A histidine on a strand near the N terminus marked this site on a TIGR01244 family phosphatase from Alloalcanivorax. The binder was a nanobody (VHH), with residues numbered sequentially along each chain rather than by an antibody scheme. Every structure and outcome here was computed, and no binding was measured.

Target sequence: MSDVTHLTPDLAVSPQLRPEDMAGLARAGFRVVINNRPDGESEDQPDHRTMEEAARAAGLAYHYQPVVASEIDDDDARRFAELIRQQPGPVLAFCRTGNRCGKLWERARTLNP

Starting nanobody: QVQLVESVGGLVQPGDSLRLSCAASGPTFDSYSFAWFRQVPGKEREFVSHILEQGMRFYADSVEGRFTISRDSAKRTVYLQMNTLAPEDTAAYYCAAFDITRGFYLDPSKADSWGQGTLVTVSS

That histidine, target H6, belonged to a strand running from D3. The site also took in a helical stretch from D21 to A28 and loop residues including P9, D10, F30 and P90. The binder's CDR2 lay along the strand and reached the helix, while CDR3 met H6 and the loops. Each trial mutated the working design, the best binder up to that point.

## Trial 1: F58N

The binder carrying F58N in CDR2 was predicted to bind far more weakly than the working design. Binder F58 had rested against target V4, H6, L25 and F30, and with asparagine no reliable placement emerged. A small polar amide was probably a poor substitute for a ring on this largely hydrophobic patch. F58 stayed.

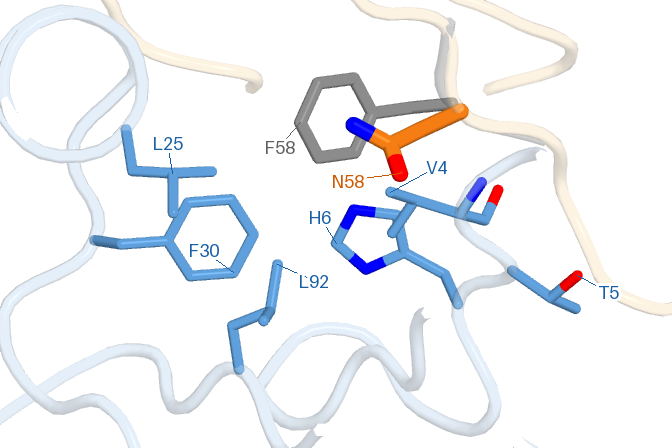
F58N laid onto the earlier pose near target V4, H6, L25 and F30, with the old side chain gray, the new one orange and target residues blue. The close-ups each come from a single predicted structure, whose polar contacts are dashed; a bond that most other predictions lack is treated as absent in the text.

## Trial 2: R57N

With R57N in CDR2, the modelled complex appeared far less stable. Arginine had packed against target D3 and formed a salt bridge with it. Asparagine kept only the backbone hydrogen bond to target V4, suggesting that main-chain pairing could not make up for the lost charge and reach. The mutation was dropped.

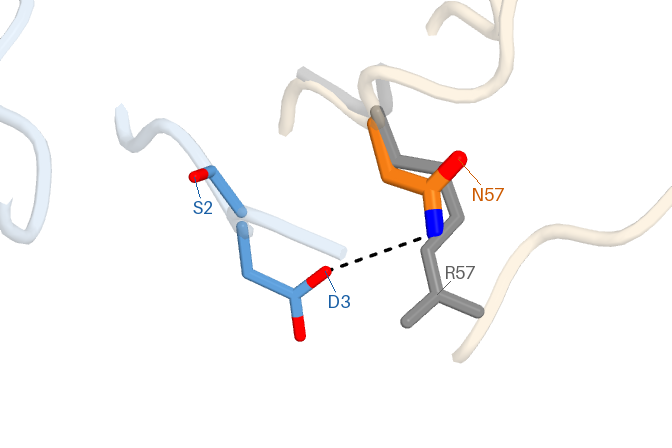
R57N beside target S2 and D3.

## Trial 3: Y105E

Next came Y105E in CDR3, which hurt predicted binding. Tyrosine had hydrogen-bonded to target H6 and lain against H6, A28 and F30, whereas glutamate only grazed A28. A flexible, charged side chain presumably could not replace the ring's broad face. Y105 was retained.

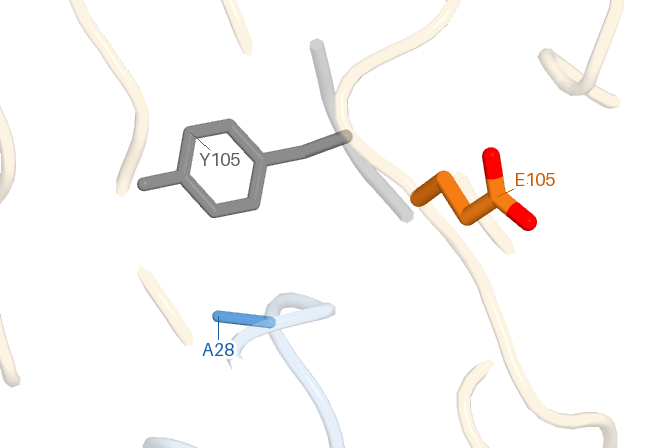
Y105E near target A28, with the old binder laid onto the new pose.

## Trial 4: R57E

The R57E variant fell far short of the working design in predicted binding. Where arginine had paired with target D3, glutamate offered a like charge, and the binder found no dependable pose. Repulsion may have contributed, although neutral asparagine had already shown a heavy cost without it. Arginine stayed.

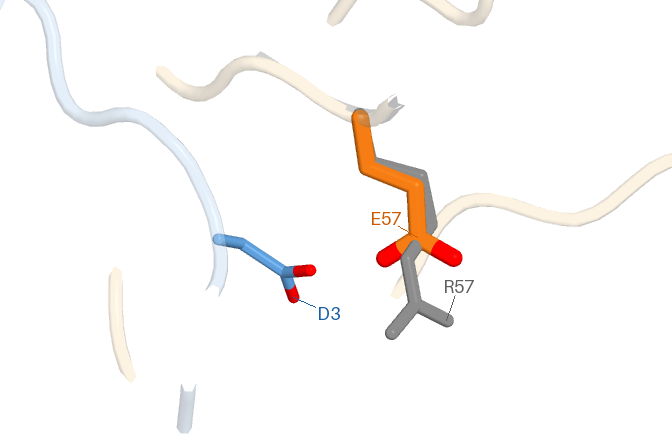
R57E laid onto the earlier pose beside target D3.

## Trial 5: L106G

Carrying L106G in CDR3, the complex appeared less stable in the prediction. Leucine had covered target H6 and P9, while glycine made no lasting contact. Binder Y105 picked up target G29 and P90, but this apparently did not repay the loss of a hydrophobic side chain next door. L106 was kept.

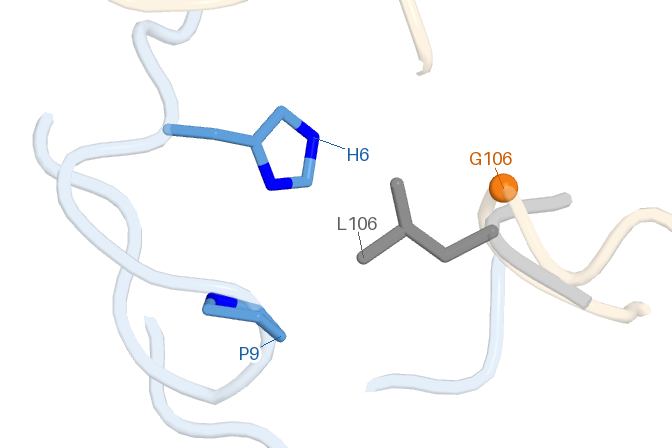
L106G with target H6 and P9.

## Trial 6: F58L

This trial introduced F58L, which sharply reduced predicted binding. Leucine still met target V4, H6 and F30 but no longer reached L25. Hydrophobicity alone therefore seemed insufficient, and the patch probably needed the length and flat surface of phenylalanine. The working design was unchanged.

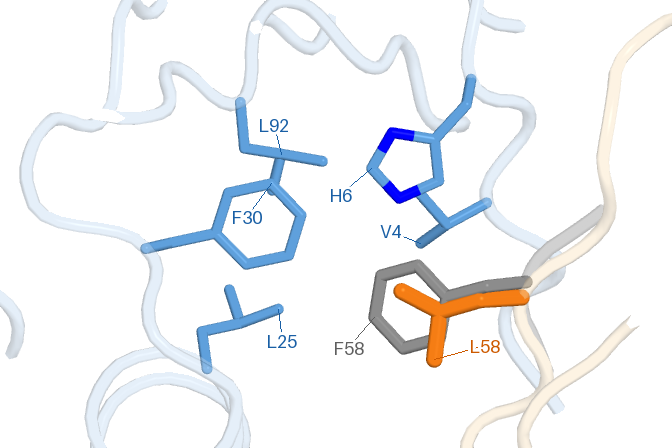
F58L among target V4, H6, L25, F30 and L92.

## Trial 7: E53D

The binder carrying E53D in CDR2 roughly matched the working design in predicted binding. Both acids formed a salt bridge with target R27, whose long, flexible side chain could plausibly accommodate the shorter partner. With no clear gain, E53 remained.

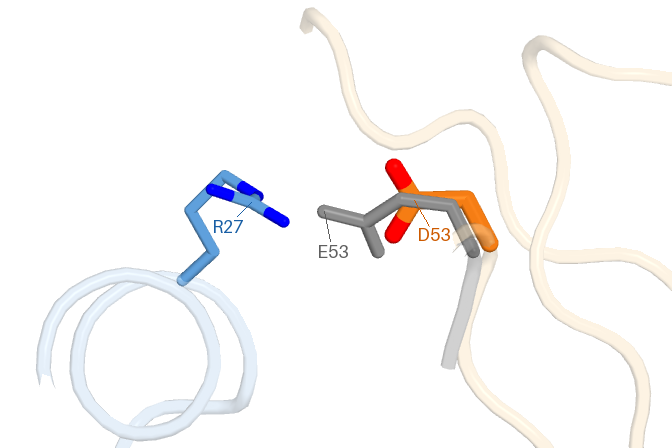
E53D beside target R27.

## Trial 8: Y59L, G103S and L106F

With Y59L in CDR2 and G103S and L106F in CDR3, the computed complex appeared less stable. Binder L59 preserved tyrosine's packing on target D3 and its backbone hydrogen bonds to V4 and H6. Binder S103, like glycine, only skirted the target, brushing R27 and G29 instead of R27 and A28.

Binder F106 held target H6 but lost P9, while binder R57 gained a hydrogen bond to the backbone of target M1. Losing P9 may have mattered, but the mutations could not be judged separately. None was adopted.

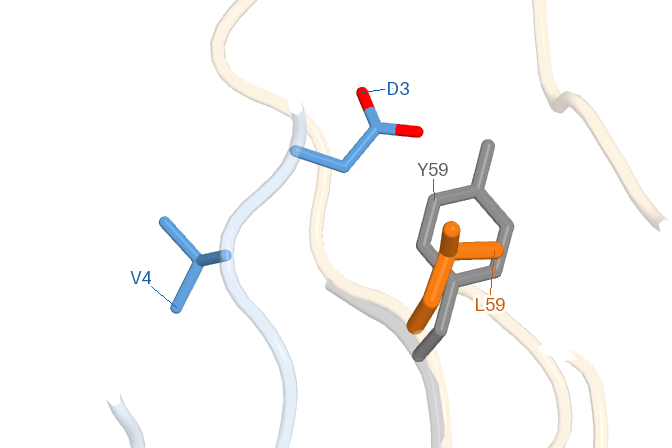
Y59L beside target D3 and V4.

## Trial 9: M56V, I100D and L106W

Here M56V in CDR2 was combined with I100D and L106W in CDR3. Predicted binding suffered greatly, and no credible pose remained. Binder M56 had reached target V4, D21 and L25, binder I100 had skimmed R27, and binder L106 had covered H6 and P9. Valine may have been too short or tryptophan too bulky, but the cause was unresolved. The set was discarded.

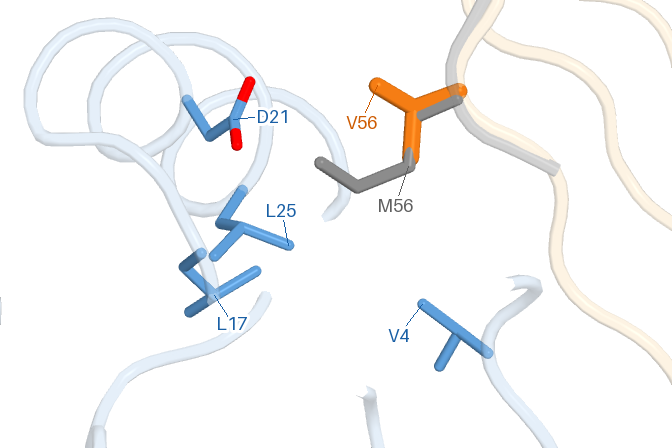
M56V laid onto the earlier pose near target V4, L17, D21 and L25.

## Trial 10: F58L, Y59H and Y105L

The variant with F58L, Y59H and Y105L was expected to bind far less well than the working design. Binder L58 again missed target L25. Binder H59 kept its backbone bonds and D3 contact and added target T5, while binder R57 gained packing on target M1.

Binder L105 packed on target A28 and bonded to its backbone, but gave up H6 and F30. F58L alone had caused a large drop, so the other mutations' effects were unclear. None was kept.

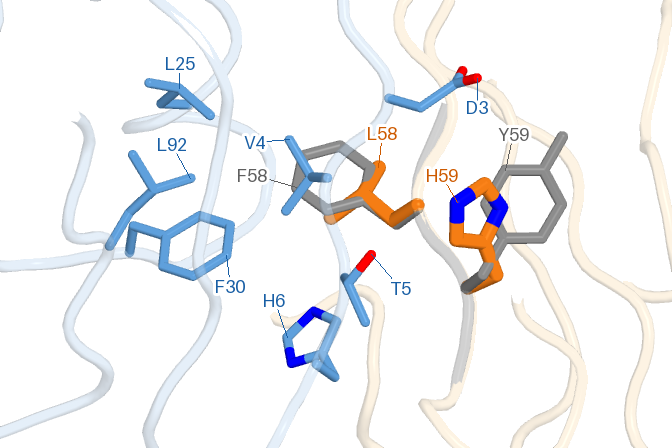
Y59H and F58L with target D3 through H6, L25 and F30.

## Trial 11: Q54R, R57Y and Y59G

Carrying Q54R, R57Y and Y59G, all in CDR2, the predicted complex appeared far less stable and had no well-defined pose. Binder Q54 had only brushed target D21, G24 and R27, but binder R57 and Y59 had paired with the target strand. Tyrosine at 57 could not supply the salt bridge to D3, and glycine at 59 may have loosened the backbone. Neither explanation was isolated, and the set was dropped.

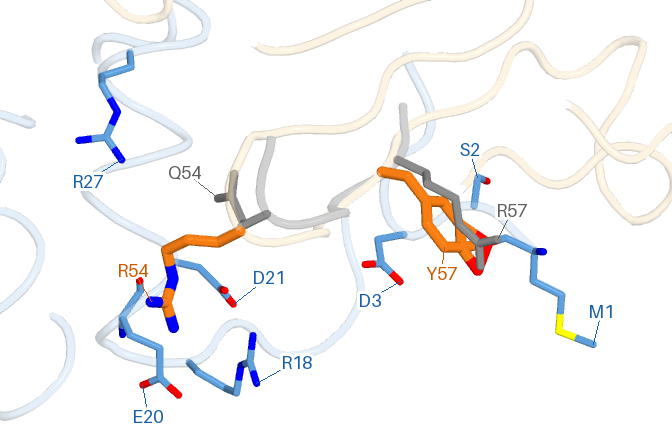
R57Y and Q54R with target residues including D3, E20, D21 and R27.

## Trial 12: L52V, M56I and L106I

Next were L52V and M56I in CDR2, with L106I in CDR3. They hurt predicted binding severely, leaving the binder without a trustworthy placement. Binder L52 had lain on target G24 and A28, binder M56 on V4, D21 and L25, and binder L106 on H6 and P9. All the replacements were hydrophobic but branched next to the backbone, so shape or reach may have been at fault somewhere in the set. The original residues stayed.

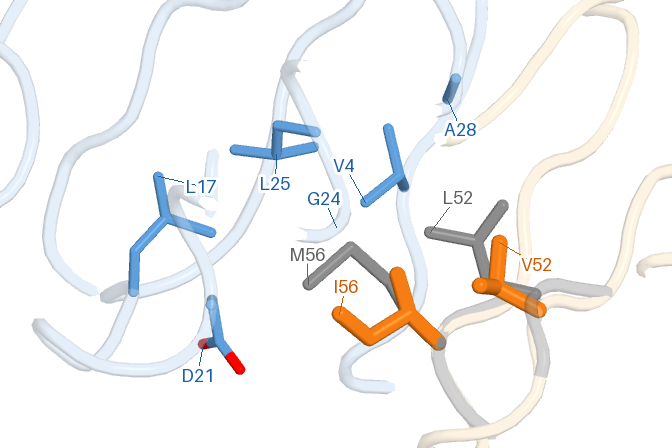
M56I and L52V laid onto the earlier pose near target V4, D21, G24, L25 and A28.

## Trial 13: F58V, I100L and G103S

The binder carrying F58V, I100L and G103S greatly underperformed the working design in predicted binding, and its pose was uncertain. Binder I100 and G103 had made only glancing contacts around target R27, whereas binder F58 had spanned the hydrophobic patch. Given the earlier results at 58, the small valine was the likeliest cause, though it was not tested alone. Nothing was carried forward.

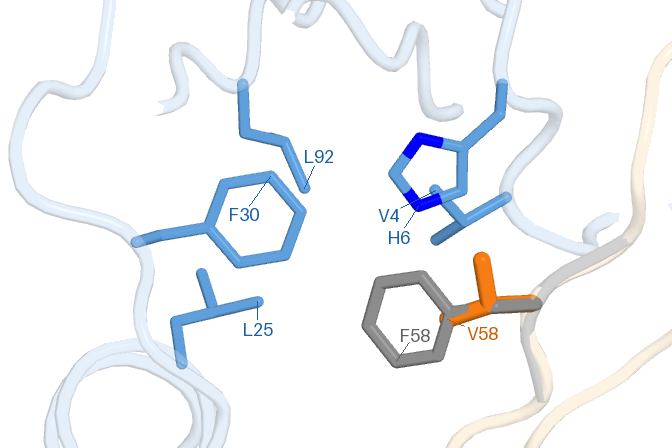
F58V laid onto the earlier pose among target V4, H6, L25 and F30.

## Trial 14: I100G

With I100G in CDR3, the modelled complex appeared more stable. Glycine, like isoleucine, only grazed target R27, so the local contact did not explain the gain. Binder F104, however, added target H6 and F30 to its contacts with G29 and P90. Removing the branched side chain may have let CDR3 settle closer to the target. I100G entered the working design.

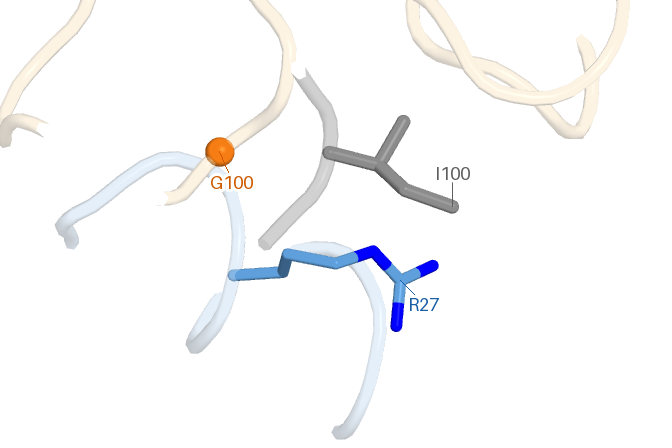
I100G near target R27.

## Trial 15: Q54T, F104W and L106F

This trial added Q54T in CDR2 and F104W and L106F in CDR3, which together helped predicted binding. Binder position 54 remained peripheral, brushing target R27 instead of D21 and G24. Binder W104 kept target H6, G29, F30 and P90, extended to A28 and hydrogen-bonded to D10. Binder F106 held both target H6 and P9, unlike in trial 8, while binder F58 lost its contact with H6.

Tryptophan's larger ring and NH donor offered a plausible explanation, but credit belonged to the combination. All three mutations joined the working design.

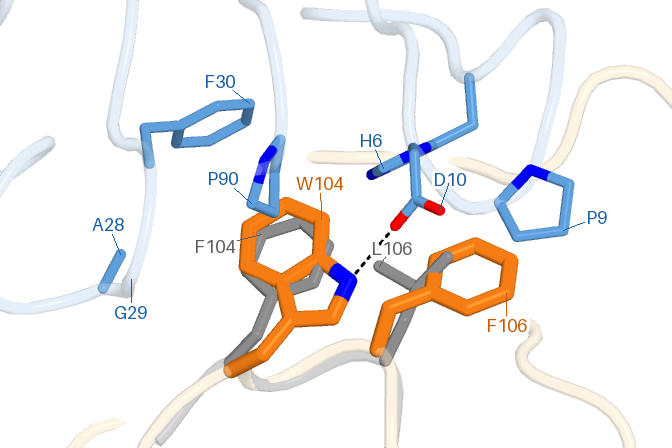
F104W and L106F with target H6, P9, D10, A28, G29, F30 and P90.

## Trial 16: F58L

In this new background, the binder carrying F58L was predicted to bind far more weakly than the working design. Phenylalanine had still packed against target V4, L25 and F30, and leucine yielded no reliable pose. The revised CDR3 apparently had not relieved the need for a ring here. F58 stayed.

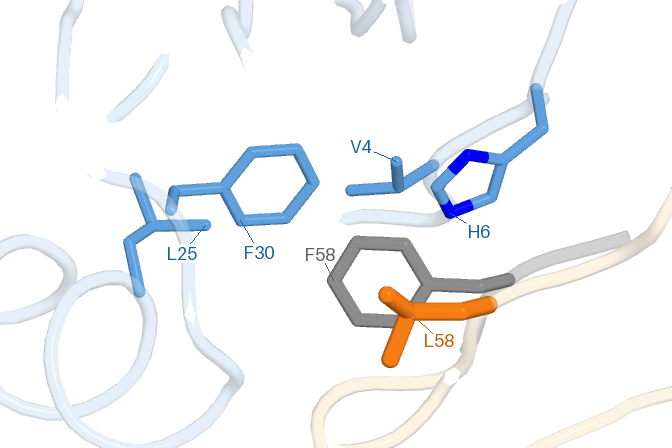
F58L with target V4, H6, L25 and F30.

## Trial 17: Y105L

Carrying Y105L, the complex appeared less stable in the prediction. Leucine preserved the packing and backbone hydrogen bond with target A28, but lost the hydrogen bond to H6 and the packing on H6 and F30. Binder F58 regained target H6, and binder F106 traded target P9 for F30. These shifts seemingly could not replace tyrosine's ring and hydroxyl, and Y105 was retained.

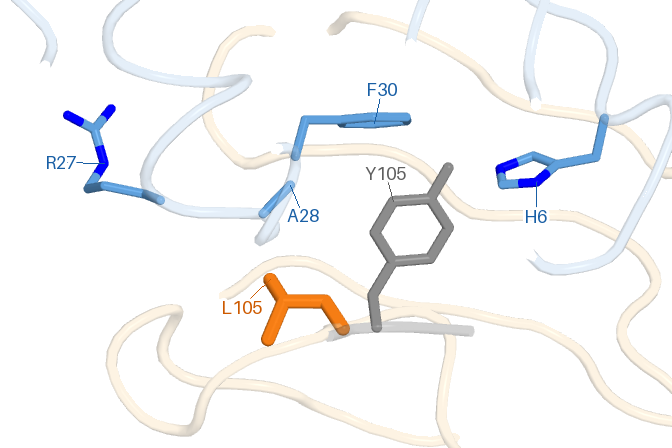
Y105L with target H6, R27, A28 and F30.

## The final design

The best design came from trial 15 and carried Q54T, I100G, F104W and L106F. It was predicted to bind far better than the starting nanobody, with a confidently modelled interface.

Final nanobody: QVQLVESVGGLVQPGDSLRLSCAASGPTFDSYSFAWFRQVPGKEREFVSHILETGMRFYADSVEGRFTISRDSAKRTVYLQMNTLAPEDTAAYYCAAFDGTRGWYFDPSKADSWGQGTLVTVSS

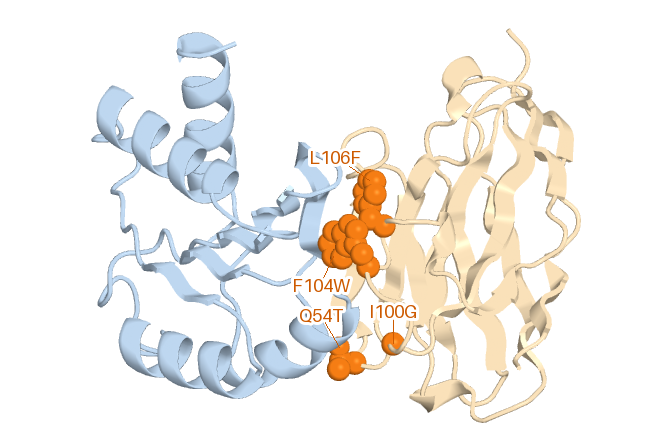
The whole final complex, with the target pale blue, the binder pale orange and side chains that differ from the start as orange spheres.

The predictions favored a CDR2 paired with the target strand through the backbones of binder 57 and 59. Its best-supported side chains were arginine at 57, opposite target D3, and phenylalanine at 58, across target V4, L25 and F30. Either acid served at binder 53, opposite target R27. Binder L52 and M56 packed against the helix, though neither was tested alone.

In CDR3, the predictions favored tyrosine at 105 against target H6, A28 and F30, a hydrophobic side chain at 106 over H6 and P9, and glycine at 100. Tryptophan at 104, reaching target D10, and phenylalanine at 106 were supported only as a package with T54. The changes to avoid, on this computed evidence, were removing the positive charge at 57, replacing the rings at 58 or 105 with smaller or charged residues, and stripping the side chain from 106.